The target was peptidylprolyl isomerase from Aquimarina algiphila.

Target sequence: MKKTLIAISLLALSYSCSSDNDSELSFVEQVEQQRQITESERKQRVVIQKYLSDNSLTAKETGTGLYYMITNHGNGQKLTTNSIIKFSSKMYSLDGELNNNPIILFDKIVHLNSAIQEGLLLLKTGGSATLIMPSTLHRRQESLLKNKPAIFEIEILELLN

Starting minibinder sequence: MSEKLQKAIEEIIQVLKNGKVTEKEGLEIVRKKLKEYGLSENFSEKEIKKILKNILEFIDFLQ

Predicted complex (target, then binder):
């Protein structure tokens, strides 16, 4: 039973929902799964705090576990979840292994990841911030970011509506 | 990455983030866009699969 239910979850592709669809996990398995999640969260908080200290950075932490640093609050219009924005985005690991140019996209804020929405709603048009997201927030599982924090740099270029 | 490749990737993301596609459909979208930017000979099939995988992971991150 355990292997069959876990194997179904493991057979899901990396970008598919890998949420625990195994409704029949035993109590012992549930306790161990929660312990692993809790330990991963604690380790990532330590890694984020060390990264901030080592780089002489100060970030605020929200109740969801999002860390943020506002580079520019912006001077333009206030944003809502219904705002459609053109934005520049860049994602990387704390050790810098992801080496991407900023990517310019447009989307409605409500369609974005909830932690990204949380960070964006702190800004006005023209604003920019760096978000540091534990893996529970960014949810990347089959990348260099599995069980590791991700850094997301974002700049709001334009309000489109 | 080159300016052409970056723009191709941005356009692929805008297409793929709005709907679910099969792996085959996703690969065709990547190939088509790379061809539009004159990049079709720059990438092997293995590299095209990696491009698609990285794009889908980034979309999953954004959403």
């Amino acid at each position: 039973m355990k292997k069959t239910l876990i194997a179904i979850s493991l057979l899901a592709l990396s970008y598919s929902c890998s949420s625990d669809n195994d409704s029949e996990l035993s109590f012992v398995e549930q306790v161990e799964q929660q312990r692993q999640i809790t330990e991963s969260e604690r380790k990532q908080r330590v890694v984020i705090q060390k990264y901030l200290s080592d780089n002489s950075l100060t970030a605020k932490e929200t109740g969801t576990g999002l860390y943020y640093m506002i580079t520019n609050h912006g001077n333009g219009q206030k944003l809502t979840t219904n705002s459609i924005i053109k934005f520049s985005s860049k994602m990387y690991s704390l050790d810098g292994e992801l080496n991407n140019n900023p990517i310019i996209l447009f989307d409605k804020i409500v369609h974005l990841n909830s932690a990204i929405q949380e960070g964006l709603l702190l800004l006005k048009t023209g604003g920019s911030a760096t978000l540091i997201m534990p893996s529970t927030l960014h949810r990347r599982q089959e990348s260099l970011l599995k069980n590791k924090p991700a850094i997301f740099e974002i700049e709001i270029l334009e309000l489109l509506n | 990455m080159s300016e052409k490749l970056q723009k191709a990737i941005e356009e692929i993301i805008q297409v793929l983030k709005n709907g679910k596609v099969t792996e085959k459909e996703g690969l065709e979208i990547v190939r088509k866009k790379l061809k539009e930017y004159g990049l079709s000979e720059n990438f092997s099939e293995k590299e095209i699969k990696k491009i698609l995988k990285n794009i889908l992971e980034f979309i999953d991150f954004l959403q």

All structures and binding effects here were computed, and only experiments could confirm them.

## Design 1: Q6S+F61Y

In the starting binder, Q6 on helix 1 hydrogen-bonded to the backbone of target P102, while F61 on helix 3 lay against target M91, M133, H138, R140 and F152. Q6S+F61Y gave a much poorer predicted binder, with no reliable placement on the target. Serine may have been too short, or tyrosine's hydroxyl unwelcome in a largely nonpolar pocket.

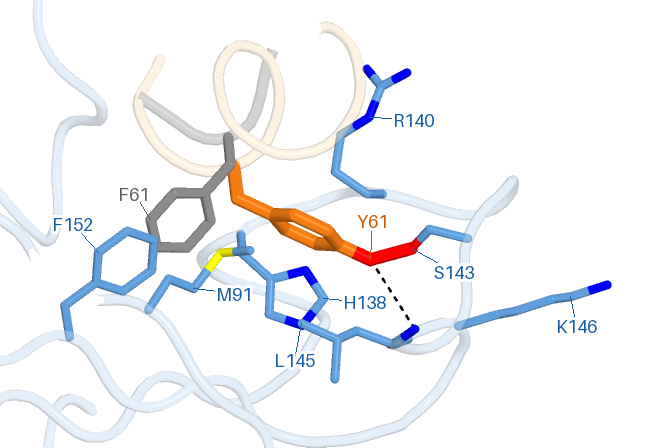
F61Y near target M91, H138, R140 and F152, with the old side chain gray, the new one orange and target residues blue. Dashes in these pictures mark polar contacts in a single prediction; only those that persist from model to model count as bonds in the text.

## Design 2: Q14E+G19P

Binder Q14 on helix 1 touched target L105 and F106, hydrogen-bonding to the latter's backbone; the binder's loop residue G19 had no consistent partner. This variant was a far poorer predicted binder than the start, and its docking was uncertain. Glutamate cannot donate a hydrogen bond as glutamine does, and proline restricts a loop, so either could have hurt.

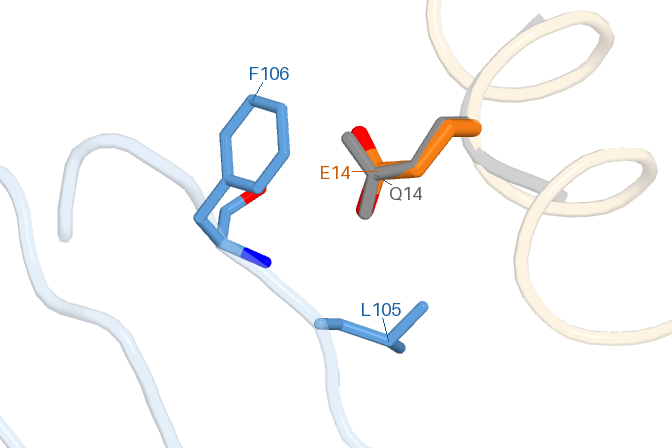
Q14E beside target L105 and F106, overlaid on the earlier pose.

## Design 3: E10R+K17R+F58Y

On binder helix 1, E10 met target I103 and I104, and K17 bonded to the backbone of target F106 and formed a salt bridge with D107. Binder F58 on helix 3 touched target M91. Together, the mutations made a much poorer predicted binder than the start. Without a dependable bound structure, contacts could not separate the effects of charge and bulk.

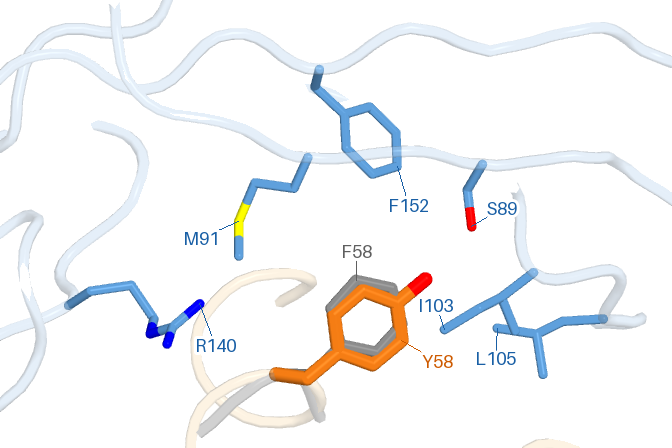
F58Y near target S89, M91 and F152, overlaid on the earlier pose.

## Design 4: K17Y

K17Y replaced the binder lysine that engaged target F106 and D107. The result was a poorer predicted binder than the start and could not be placed with confidence. Losing the salt bridge, without compensation in this setting, was a plausible cause.

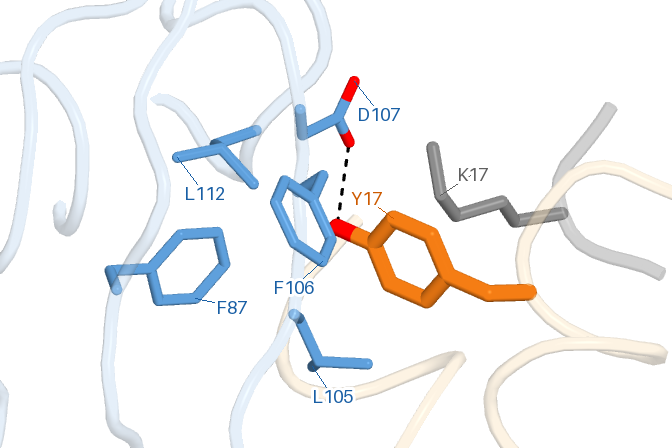
K17Y beside target L105, F106 and D107.

## Design 5: E10V+F61Y

E10V removed a binder side chain that hydrogen-bonded to the backbone of target I104, and F61Y added a hydroxyl to the ring facing target M91 and F152. Compared with the start, this was a much poorer predicted binder. No trustworthy arrangement emerged. Sharing F61Y with design 1 cast suspicion on tyrosine, but neither design isolated it.

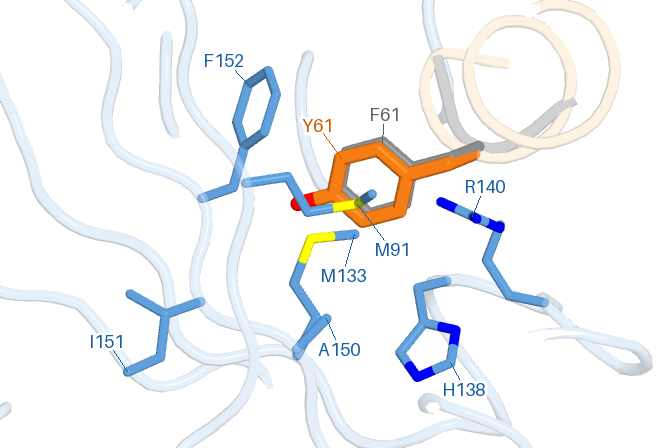
F61Y among target M91, M133, H138 and F152, overlaid on the earlier pose.

## Design 6: F58L+F61I

Binder F58 and F61, both touching target M91, became aliphatic residues. A far poorer predicted binder resulted, leaving the start as the running best. Its position on the target was unresolved; perhaps the branched side chains fitted less well than the flat rings.

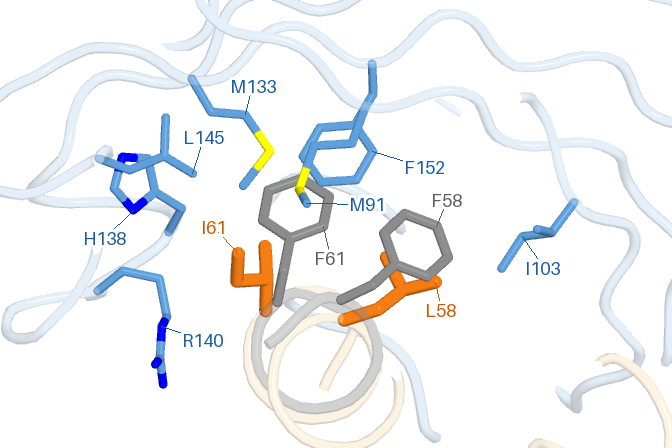
F58L+F61I near target M91, I103, M133 and F152.

## Design 7: K17Y+G19K+F61A

These mutations changed the binder lysine paired with target D107, the noncontacting loop glycine, and the ring in the pocket around target M91 and F152. The combination was a much better predicted binder and became the running best.

Binder Y17 rested against target L105 and D107 and hydrogen-bonded to D107, A61 touched target F152, and K19 found no steady partner. Elsewhere, binder Q14 took over from E10 in bonding to the backbone of target I104, and binder N54 reached target L98. Since K17Y alone had hurt, context mattered. The small alanine may have let the helices settle differently, but G19K could also have contributed by altering the loop.

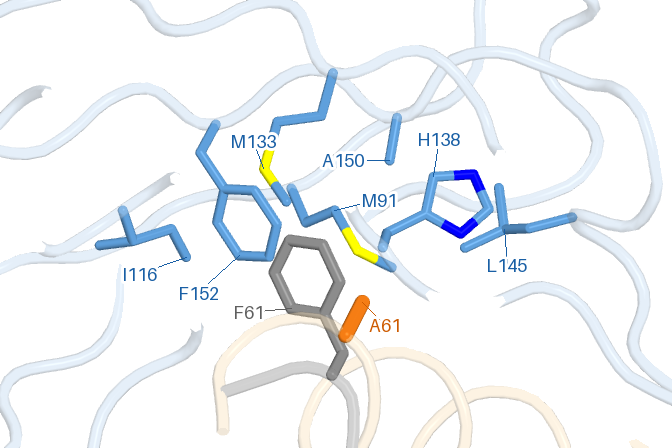
F61A among target M91, M133, H138 and F152.

## Design 8: E57T

In design 7, binder E57 on helix 3 touched target L98 and S143 and hydrogen-bonded to the L144 backbone. E57T produced a better predicted binder and was carried forward. The threonine lay against target L145, suggesting that a short, uncharged side chain with a methyl group suited this leucine-bearing loop.

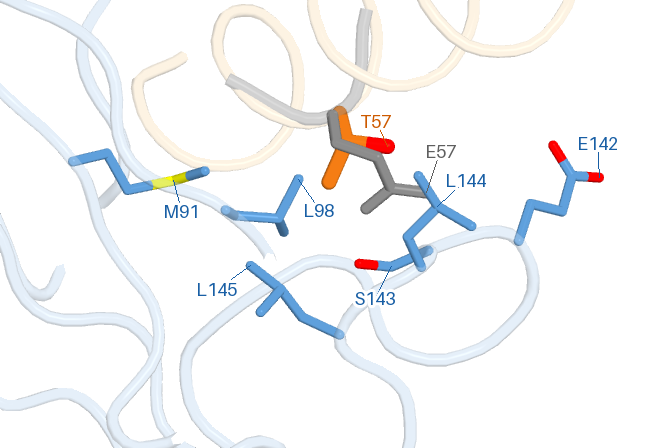
E57T beside target L98, S143, L144 and L145.

## Design 9: N54L+Q63L

Binder N54 on helix 3 touched target L98, and the binder's terminal Q63 shared a backbone hydrogen bond with target N113. With leucine at both sites, the design was a poorer predicted binder than design 8. L54 met target L144, while binder L63 kept the backbone bond and reached target L112. These reasonable-looking contacts did not explain the decline.

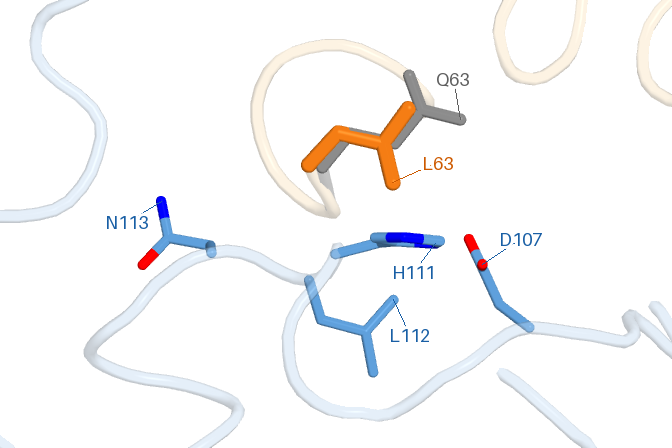
Q63L near target H111, L112 and N113.

## Design 10: N54D+D60Q

This pair moved a negative charge along binder helix 3, from D60, which lacked a steady contact, to position 54, beside target L98. It was a better predicted binder than design 8 and became the running best. Binder D54 hydrogen-bonded to target S143 and touched L144, while binder Q60 lay along target R140 and hydrogen-bonded to it. Either mutation, or both, may have helped by giving this target loop a polar partner.

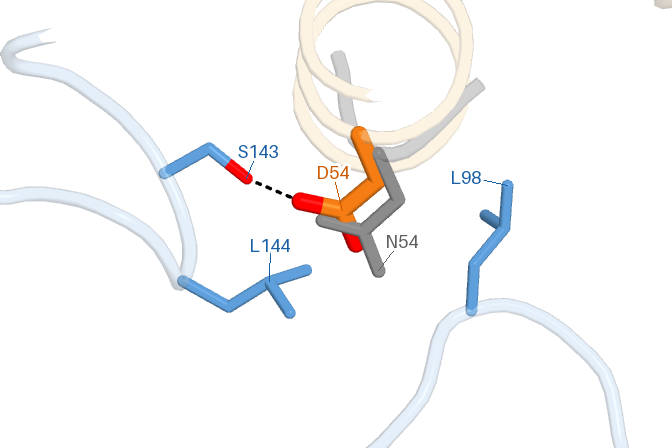
N54D beside target L98, S143 and L144.

## Design 11: Q6K+F58A

Binder Q6 now hydrogen-bonded to the backbone of target N100, and binder F58 nestled among target S89, M91, L98, L105 and F152. Mutating both yielded a much poorer predicted binder than design 10. The binder shifted, K6 had no lasting contact, and A58 reached only target I103. Removing the ring probably left a hydrophobic gap, though the lost hydrogen bond could also have mattered.

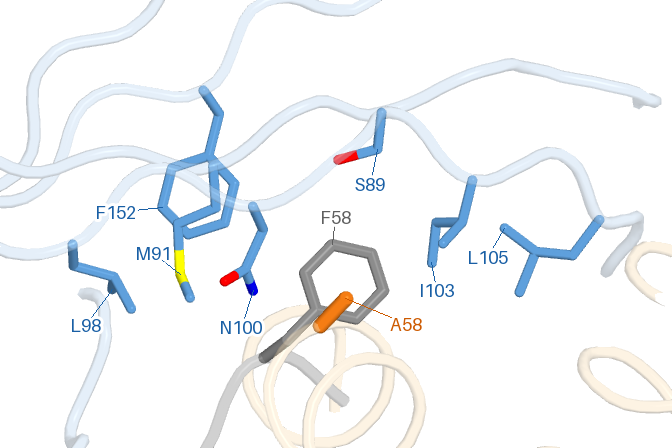
F58A among target M91, L98, I103 and F152.

## Design 12: Q6K+T57E+Q60E

Before these mutations, binder Q6 engaged target N100, T57 touched target R140, S143 and L145, and Q60 bonded to target R140. The variant was a far poorer predicted binder than the running best. Yet binder E57 hydrogen-bonded to the target loop's backbone, and E60 formed a salt bridge with target R140. Binder K6 only grazed target N101, and binder I9 and F58 lost target L98 and L105, respectively. The new polar bonds may not have repaid the lost packing and the cost of stripping water from charges.

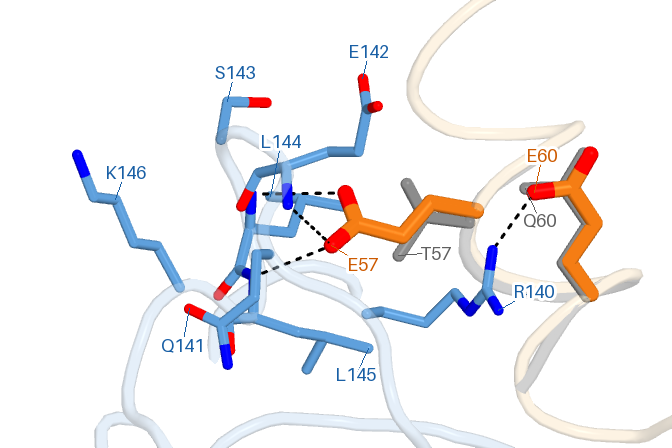
T57E+Q60E beside target R140, E142, L144 and L145.

## Design 13: I13P+F58Y

Binder I13 on helix 1 touched target I103, and F58 filled the patch around target M91 and F152. I13P+F58Y was a much poorer predicted binder than the running best. P13 still met target I103 and Y58 hydrogen-bonded to target S89 and K90, but binder Q6, I9 and E10 lost packing. Proline likely distorted helix 1, and tyrosine's own effect remained unknown.

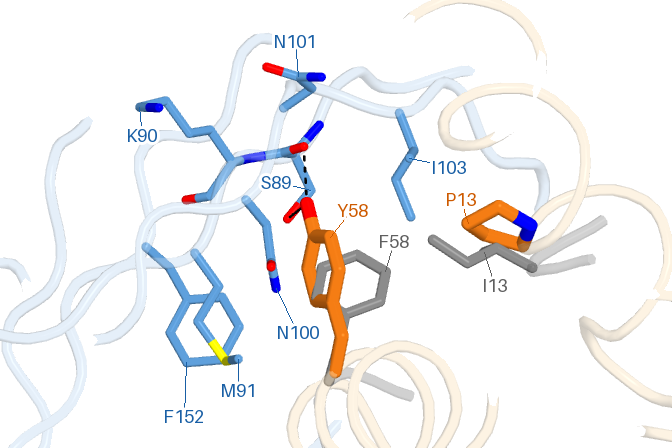
I13P+F58Y near target S89, K90, M91 and I103.

## Design 14: A61I+Q63Y

Binder A61 touched target F152, and both it and binder Q63 bonded through their backbones to target N113. Enlarging them made a far poorer predicted binder than the running best. I61 reached further target residues, including M91 and H138, and binder Y63 hydrogen-bonded to target D107, but the binder moved and helix 1 lost contacts. Extra bulk at this end may have pried other parts loose.

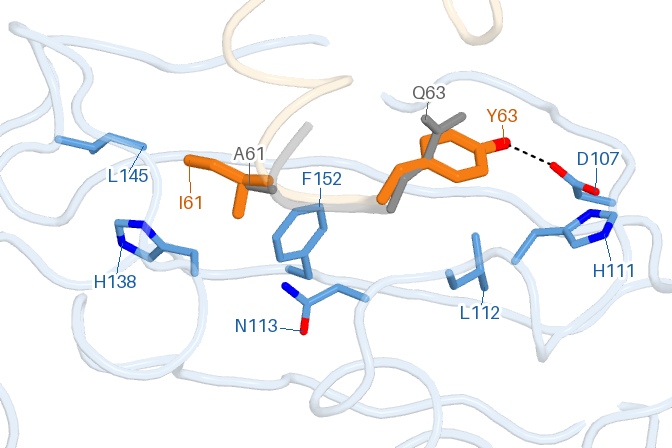
A61I+Q63Y among target D107, N113, H138 and F152.

## Design 15: I13V+Y17N

Both mutations shortened binder helix 1 side chains: I13 against target I103, and Y17 against target L105 and D107. The outcome was a much poorer predicted binder than the running best. V13 still touched target I103 and N17 still bonded to target D107, but the binder repositioned, losing packing at Q6, I9 and E10. The larger side chains may have held the helix at a more favorable angle.

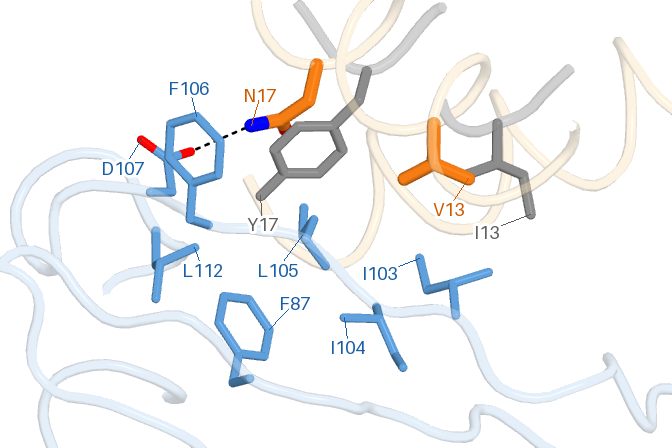
I13V+Y17N beside target I103, L105 and D107.

## Design 16: F58R

F58R replaced the binder ring surrounded by target S89, M91, L98, L105 and F152. This mutation alone gave a far poorer predicted binder than the running best, with no reliable docking. The mostly hydrophobic patch probably could not accommodate a buried charge.

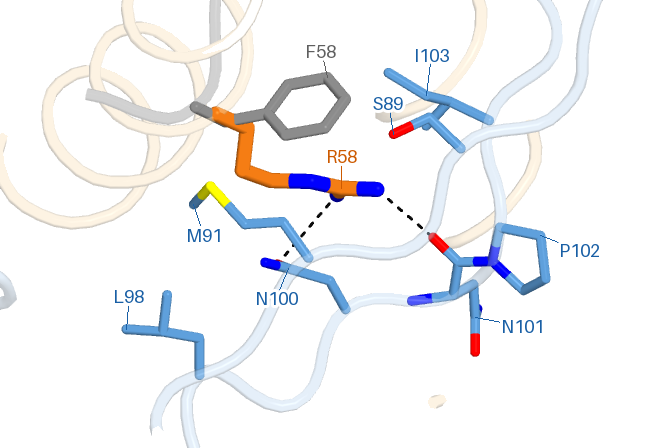
F58R near target S89, M91, L98 and I103.

## What the predictions favored

The overall best was design 10, carrying K17Y+G19K+N54D+E57T+D60Q+F61A. It was a much better predicted binder than the start, with a confidently modelled interface.

Final sequence: MSEKLQKAIEEIIQVLYNKKVTEKEGLEIVRKKLKEYGLSENFSEKEIKKILKDILTFIQALQ

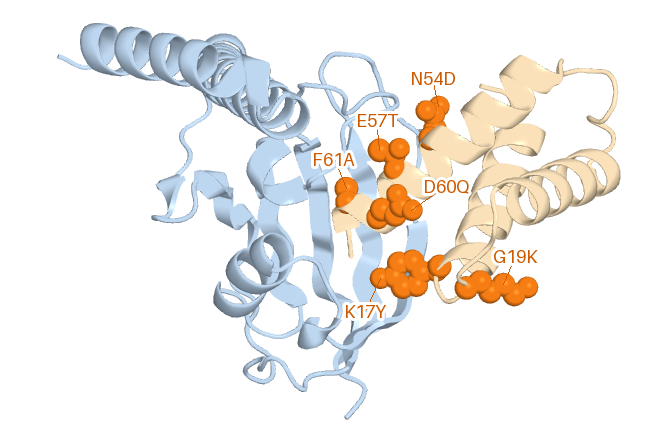
The final complex, with the target pale blue, the binder pale orange and side chains that differ from the start as orange spheres.

The predictions favored a hydrophobic center: binder F58 against target M91, L98, L105 and F152, and binder L62 against target F87, I116 and F152. Binder I9 and I55 covered target L98, and binder I13 covered target I103. A small alanine at binder position 61 and tyrosine at 17 were favored in combination with K19, although the tyrosine alone was not.

Around that center, the preferred binder offered polar partners: Q6 and Q14 for the target backbone, E10 for target N99, D54 for target S143, and Q60 for target R140. Its C-terminal backbone paired with target N113. At binder position 57, compact, neutral threonine was favored over glutamate.

The clearest thing to avoid was arginine at binder position 58. Combined mutations also argued, less directly, against shrinking binder F58, I13 or Y17, placing proline in helix 1, and enlarging positions 61 and 63. New local contacts did not improve predicted binding when helix 1 lost its packing in exchange.